# An antibody Fv against coenzyme PQQ synthesis protein D

The target is coenzyme PQQ synthesis protein D from Bacteroidia: MYKTDAIFQVKNNNFVTRKVGDEMVIVPLVNSVADMTRVLTLNETGTAIMEALDGQTSLKEVTTKLLDQFDVETTVLQHDLQNFIAEALDKQIIEQIA

The starting Fv, numbered sequentially along its heavy (H:) and light (L:) chains, is: VH: QVQLKQSGPGLVQPSQSLSITCTVSGFSLTSYPVHWVRQSPGKGLEWLGVIWLGGPSNYNTPFTSRLSINKDNSKSQVFFKMNSLQSNDTAIYYCAREDLSQDNGLDYWGQGTLVTVSA VL: DILLTQSPVILSVSPGERVSFSCRASQSIDEALHWYQQRTNGSPRLLIKYANKLEDGIPSRFSGSGSGTDFTLSINSVESEDIADYYCQQGFTTEDTFGAGTKLELK

A model of the two together, with the target as the first chain:
Amino acid sequence: MYKTDAIFQVKNNNFVTRKVGDEMVIVPLVNSVADMTRVLTLNETGTAIMEALDGQTSLKEVTTKLLDQFDVETTVLQHDLQNFIAEALDKQIIEQIA
Amino acid sequence: QVQLKQSGPGLVQPSQSLSITCTVSGFSLTSYPVHWVRQSPGKGLEWLGVIWLGGPSNYNTPFTSRLSINKDNSKSQVFFKMNSLQSNDTAIYYCAREDLSQDNGLDYWGQGTLVTVSA
Amino acid sequence: DILLTQSPVILSVSPGERVSFSCRASQSIDEALHWYQQRTNGSPRLLIKYANKLEDGIPSRFSGSGSGTDFTLSINSVESEDIADYYCQQGFTTEDTFGAGTKLELK
Repeated sequence: MYKTDAIFQVKNNNFVTRKVGDEMVIVPLVNSVADMTRVLTLNETGTAIMEALDGQTSLKEVTTKLLDQFDVETTVLQHDLQNFIAEALDKQIIEQIA
Repeated sequence: QVQLKQSGPGLVQPSQSLSITCTVSGFSLTSYPVHWVRQSPGKGLEWLGVIWLGGPSNYNTPFTSRLSINKDNSKSQVFFKMNSLQSNDTAIYYCAREDLSQDNGLDYWGQGTLVTVSA
Repeated sequence: DILLTQSPVILSVSPGERVSFSCRASQSIDEALHWYQQRTNGSPRLLIKYANKLEDGIPSRFSGSGSGTDFTLSINSVESEDIADYYCQQGFTTEDTFGAGTKLELK
């Protein structure tokens, strides 16, 4: 369980992101060159999470923002957010800065 | 084998600076934050600060003006520096690893560095 | 600030007895409570994370329970190697707040 006051951001040197409709494409960079063999896509919920992880917004604030956007139970959103953060850290897509 | 090894004990004069190096092995500083905690008879275990994967640090509020935590990922070293020590800074200082990919406990600790500030 | 109050200050038990350590938080921290053992001249050692999850390599005689504000660490049959100080620590916020500790000693 990540701390409620934690702040995360995209590892800008490692990935390029592009929003396509309500979804997002994430392309890893190796030495500033796109690795098209490891392209990832995010659905609408994952895209909203990724956009909220802006290096300035705590997980508590991210939860509040996303509850305003989506009609879901708080516990469901918190679970999804925790899983997203765990996977994104494992894949080196994001980093904790606070 | 995860290990955190700290530089040896220190005797510090009042108003002087403290420097401790925490050398890690068995994991990468790009994957785990490192925390600093001290232990004294008067205040028990007291959290001092953390250095995050990307290099930013957070400090406990009373220490923000005199504490600096930095690292060198390629050398697997975390550097703790605290200025303006006084006698109540006498304590054992620890570095400890946090596992972000699991529950956020401090799963591995250094051996501790006893710091004595002379009267 | 989140305060952790550990009780009692000292537990005296005979080998083989069951013992319980209490940690109470000044506000709800959900399950974000960790337990550490510290032997004389040793560093803290993580025993239990998130109230009830036993850390790898820790003997199964150790267990944890609780949520919200009231947490318990238990040893179901104390061994001489368990003589140590025991600390709780909250992992709910970035500041890693610790309790004052409970000393376990043999009668």

All structures here are models, and the effects on binding are computed estimates that no experiment has tested.

## CDR-H2 and the target's C-terminal strand

The first mutant, H:W52M with H:P56M, is predicted to bind worse than the parent sequence, here the starting Fv. In CDR-H2, H:W52 lies against target Q96, I97 and A98 (target residues carry no prefix), and H:P56 rests on I97. The mutant has no reliable docked position. Flexible methionines may cover this strand less well than rigid rings do.

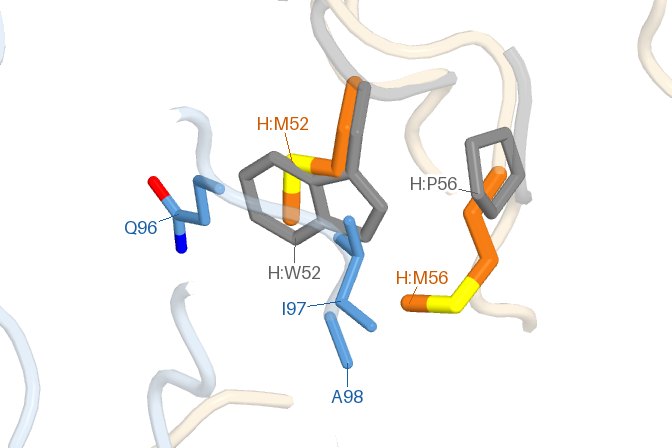
H:W52M and H:P56M overlaid on the parent pose near Q96, I97 and A98, with old side chains gray, new ones orange and target residues blue. The close-ups each come from a single predicted structure, whose polar contacts are dashed; some don't hold up in repeat predictions, and the text doesn't count them.

Combining H:G54R, H:L100F and L:G91L gives a poorer predicted binder. In the parent, H:L100 of CDR-H3 packs against helical L89 and strand residue Q96, and its backbone hydrogen-bonds to Y2. H:G54 grazes E95 and Q96, while L:G91 in CDR-L3 grazes K3. Every mutation adds bulk, so crowding is plausible, but the mutant's placement is too uncertain to locate a clash.

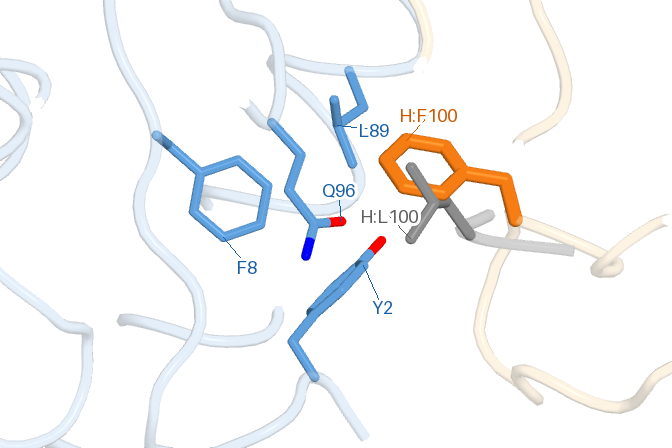
H:L100F overlaid on the parent pose, with target Y2, F8, L89 and Q96.

## Around the target's N-terminal loop

The mutant carrying H:N58I, H:N104T and L:D96W is expected to be a weaker binder. It removes the CDR-H3 amide that hydrogen-bonds to the M1 backbone and the CDR-L3 carboxylate that pairs with K3, while H:N58 in CDR-H2 only brushes A98. No dependable complex emerges, perhaps because threonine is too short and tryptophan too large for those polar roles.

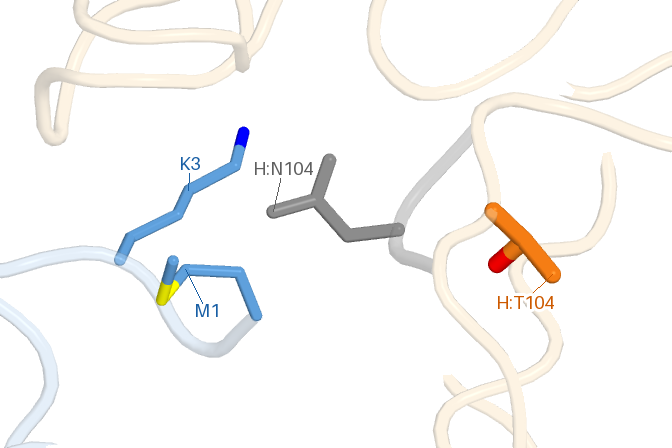
H:N104T superposed on the parent pose beside target M1 and K3.

With H:L100Y and L:F92T, the Fv is again predicted to bind worse. L:F92 in CDR-L3 holds T4 through both packing and a backbone-to-backbone hydrogen bond. Threonine offers less packing surface, and tyrosine may not fit the leucine's place by L89. Without a trustworthy model of the mutant, either could be responsible.

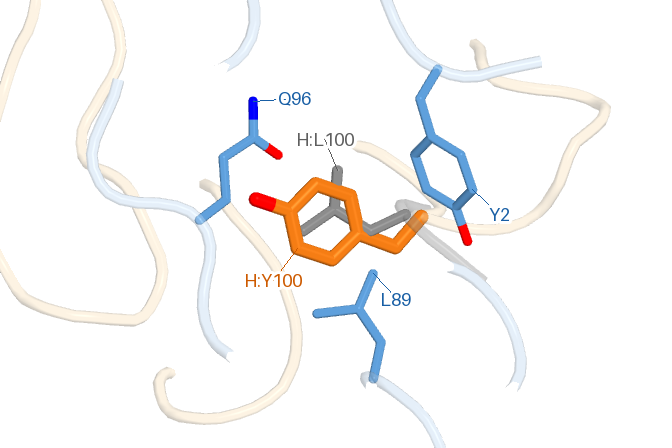
H:L100Y superposed on the parent pose among target Y2, L89 and Q96.

H:P56A, H:L100E and L:Y50F together leave predicted binding about the same. The Fv shifts: H:A56 only skims I97, H:E100 finds no lasting partner, and L:F50 in CDR-L2 packs on Y2, whereas the tyrosine packed on M1 and bonded to its backbone. H:N104 lets go of M1, and L:F92 of T4. In apparent compensation, H:E98 forms a salt bridge with K3, while H:Q102 bonds to K3 through its backbone and packs on L89. The parent sequence stays.

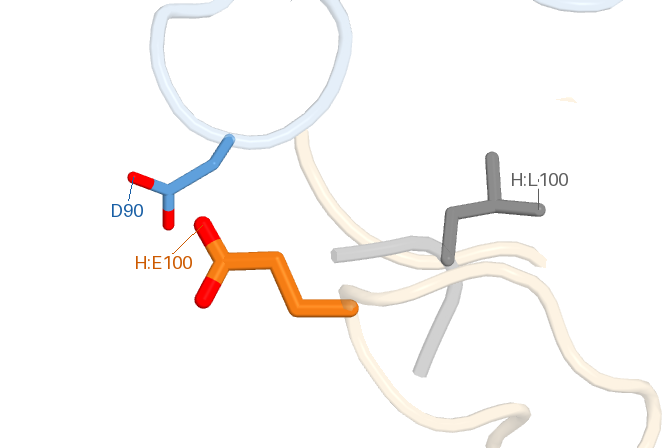
H:L100E near target D90, with the parent laid onto the mutant's pose.

The pair L:Y50L and L:T94S is predicted to bind about as well as the parent and is not kept. Leucine still packs on M1, though it cannot make the tyrosine's hydrogen bond. Serine in CDR-L3 retains the threonine's backbone and side-chain hydrogen bonds to D5. The tyrosine hydroxyl and threonine methyl therefore look dispensable.

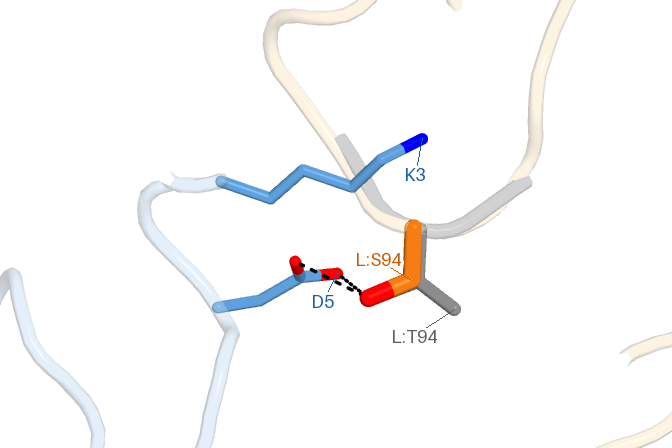
L:T94S beside target K3 and D5.

A weaker binder is expected from H:S31K, L:Y50W and L:D96R. H:S31 in CDR-H1 is marginal, just reaching Q92. Tryptophan enlarges the ring against M1, and arginine puts a positive charge where aspartate paired with K3. Repulsion from that lysine is a reasonable suspect, although the mutant docks too uncertainly to confirm it.

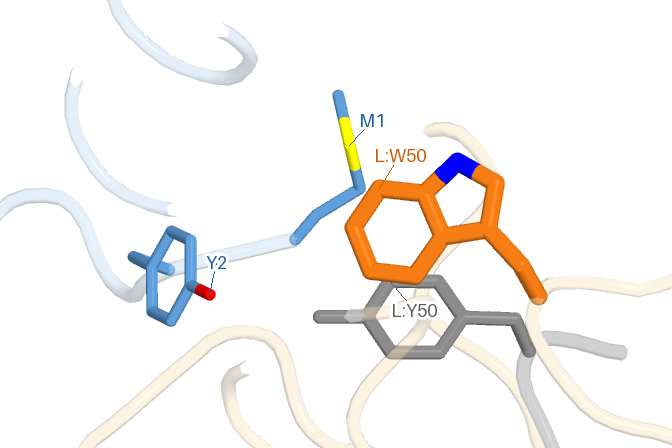
L:Y50W next to target M1 and Y2.

## Aromatic positions in CDR-H2 and CDR-L2

H:W52F, H:N58L and L:Y50F make a poorer predicted binder. They shrink the ring over Q96 to A98, put a hydrophobic group near A98 and remove the hydroxyl that bonds to M1. No convincing pose results, and the parent's contacts do not reveal why such modest changes should cost so much.

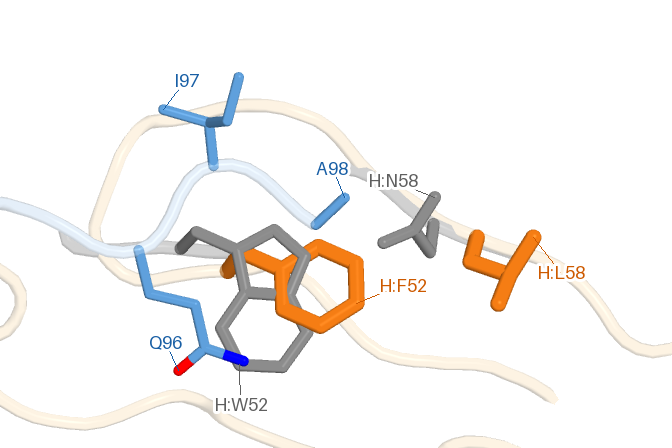
H:W52F and H:N58L along target Q96, I97 and A98.

Pairing H:N104Y with L:Y50F also yields an Fv predicted to bind worse, with no well-defined complex. Both original side chains hydrogen-bond to the M1 backbone. The earlier shifted mutant tolerated losing those bonds, so the bulk of H:Y104 may matter too.

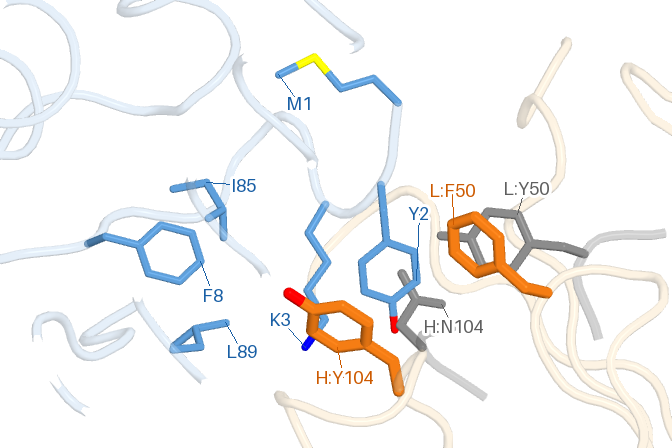
H:N104Y and L:Y50F with target M1, Y2, K3, F8, I85 and L89.

## CDR-L3 and the heavy-chain loops

The combination of H:L100H, L:F92V and L:T94M is expected to be a weaker binder. It puts a polar ring in the leucine's place by L89, reduces the surface available to T4 and removes the hydroxyl that bonds to D5. That hydroxyl, which serine preserved, may be a real loss, but the mutant cannot be placed with confidence.

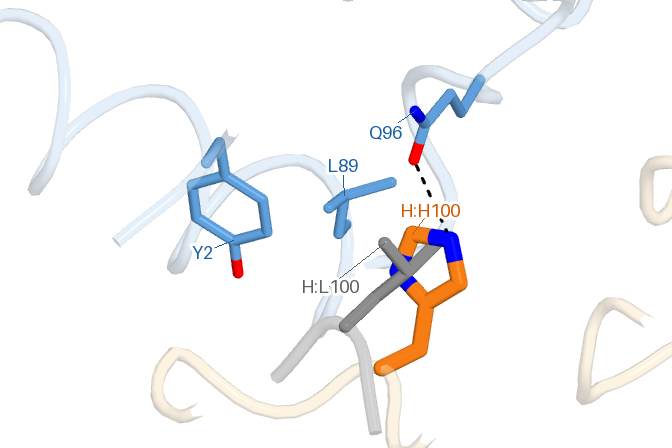
H:L100H among target Y2, L89 and Q96.

H:G54D, H:N58F and L:T93R produce a poorer predicted binder whose position is likewise unresolved. In the parent, H:G54 and H:N58 lightly touch the strand, and the L:T93 backbone bonds to K3. Aspartate near E95 and arginine near K3 could each meet a like charge.

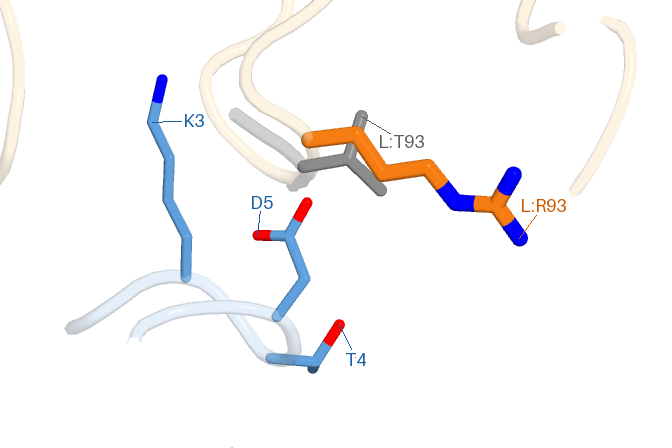
L:T93R overlaid on the parent pose near target K3, T4 and D5.

## CDR-H3 and its neighbours

The mutant with H:W52F and H:Q102K is predicted to bind better, and it becomes the parent sequence. Phenylalanine covers Q96, I97 and A98 as tryptophan did, so the smaller ring seems sufficient. Where H:Q102 hardly reached M1, H:K102 pairs backbone to backbone with it, packs on Y2 and Q82, and hydrogen-bonds to N83. L:T94 also gains packing on K3 and D5. The new contacts point toward position 102, but neither mutation is tested alone.

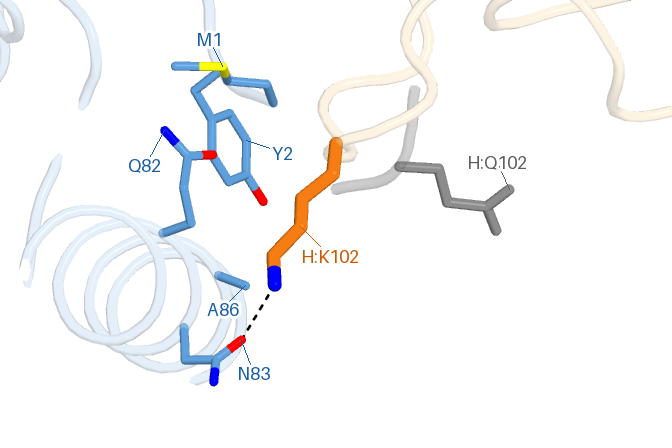
H:Q102K with target M1, Y2, Q82, N83 and A86, the parent laid onto the mutant's pose.

Adding H:P33D, H:L100N and L:D96S gives a far better predicted binder, and all three are carried forward. H:N100 trades the leucine's packing on L89 for a backbone pairing with M1, packing on Y2 and a hydrogen bond to K3. A compact amide plausibly suits this polar loop. H:D33 in CDR-H1 only brushes Q96, as the proline did.

The gain comes despite losses. L:S96 gives up the K3 salt bridge and makes no lasting contact, H:K102 releases Y2 and N83, and L:Y50 loses its bond to M1. The aspartate at L:96 is evidently not essential in this setting, so the earlier tryptophan and arginine may have suffered from their size.

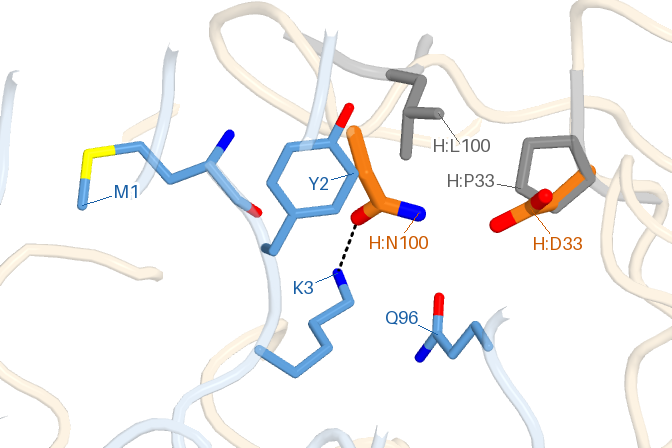
H:L100N and H:P33D with target M1, Y2, K3 and Q96, the parent laid onto the mutant's pose.

Against this new parent, H:L53V, H:P56G and H:N104Y are predicted to bind worse. The shorter CDR-H2 residues lose L89 and most of the contact with I97. H:Y104 packs on Y2 and K3, giving up the asparagine's hold on M1. The Fv shifts, and H:N100 loses its contacts with M1, Y2 and K3. New packing by H:S101 on L89 and H:K102 on A86, plus a bond from L:D30 to the M1 backbone, apparently cannot compensate.

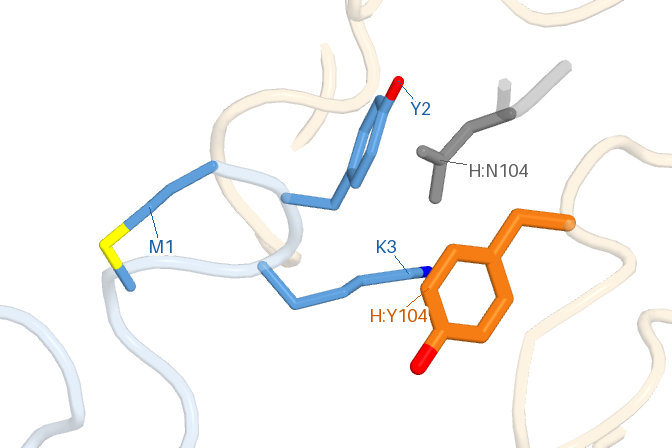
H:N104Y beside target M1, Y2 and K3.

A much weaker binder is expected from H:N58Y with L:T93R. Locally little looks amiss: tyrosine packs on A98, which asparagine only grazed, and arginine packs on D5 as threonine did. However, H:N100 loses its hydrogen bonds to M1 and K3, gaining a backbone bond to Y2 instead. The larger side chains may disturb how the target's loop sits against CDR-H3.

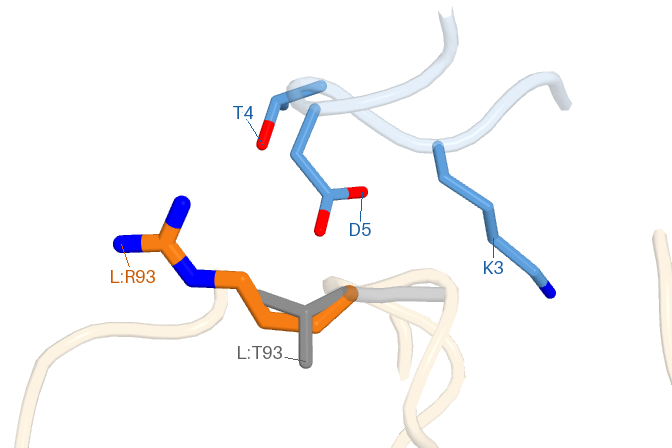
L:T93R alongside target K3, T4 and D5.

The H:D33N and H:N100S mutant is a far poorer predicted binder. Contact with the strand grows: H:N33 hydrogen-bonds to Q96, H:G54 pairs with the Q96 backbone, and H:L53 packs on E95. But H:S100 merely skims Y2, L89 and Q96, without the asparagine's bonds to M1 and K3. L:F92 also loses its backbone bond to T4, and L:T93 its packing on D5. This suggests that extra strand contacts cannot replace a grip on the N-terminal loop.

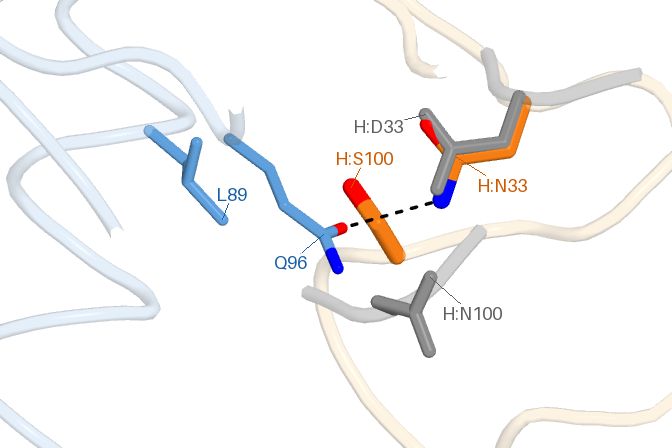
H:N100S and H:D33N with target L89 and Q96, the parent laid onto the mutant's pose.

With H:K102Q and L:E95K, the Fv is expected to be a stronger binder, and both mutations are kept. The restored glutamine retains the backbone pairing with M1, which therefore does not need lysine. Position L:95 in CDR-L3 makes no persistent target contact before or after, and H:N104 loses its bond to M1. The contacts do not explain this improvement.

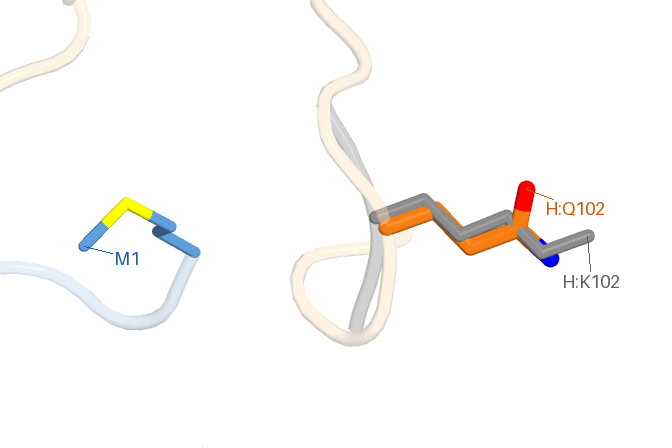
H:K102Q next to target M1.

## The complex as a whole

That last mutant is the best design overall. It carries H:P33D, H:W52F, H:L100N, L:E95K and L:D96S, has a confidently modelled interface, and is predicted to bind far better than the starting Fv.

Its sequence is: VH: QVQLKQSGPGLVQPSQSLSITCTVSGFSLTSYDVHWVRQSPGKGLEWLGVIFLGGPSNYNTPFTSRLSINKDNSKSQVFFKMNSLQSNDTAIYYCAREDNSQDNGLDYWGQGTLVTVSA VL: DILLTQSPVILSVSPGERVSFSCRASQSIDEALHWYQQRTNGSPRLLIKYANKLEDGIPSRFSGSGSGTDFTLSINSVESEDIADYYCQQGFTTKSTFGAGTKLELK

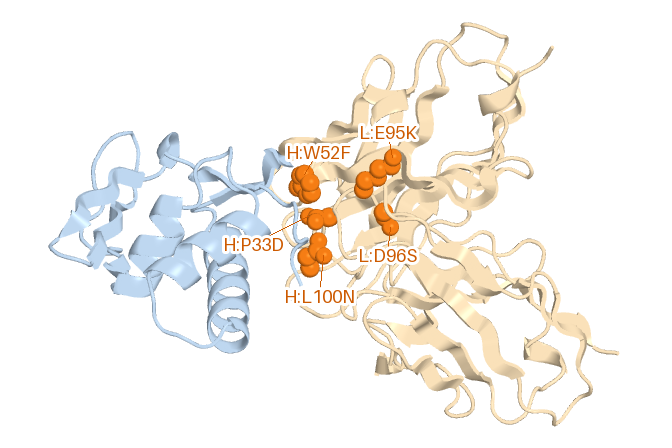
The final complex, with the target pale blue, the Fv pale orange and side chains that differ from the start as orange spheres.

## What the target asks of a binder

The predictions favor, above all, a close polar fit to the target's loop from M1 to D5. Asparagine at H:100 appears central, engaging M1, Y2 and K3, and each mutant that loses its bonds there is a poorer predicted binder. H:E98 supplies a salt bridge to K3, and H:102 pairs with the M1 backbone as either glutamine or lysine. On the light chain, L:50 offers a nonpolar surface to M1, the L:G91 backbone bonds to K3, L:F92 holds T4 and L:T93 packs on D5. A small hydroxyl side chain at L:94 suits D5.

Beyond the loop, the models favor hydrophobic cover from CDR-H2: an aromatic ring at H:52 over Q96 to A98, leucine at H:53 against L89 and proline at H:56 against I97.

The predictions disfavor rings or serine at H:100, tyrosine at H:104, arginine at L:93, large residues at L:96, replacing the glycine at H:54, and hydrophobic or aromatic residues at H:58. All of these come in combinations, so their individual costs remain inferred. Added contacts elsewhere are not expected to pay if they loosen the hold on the N-terminal loop.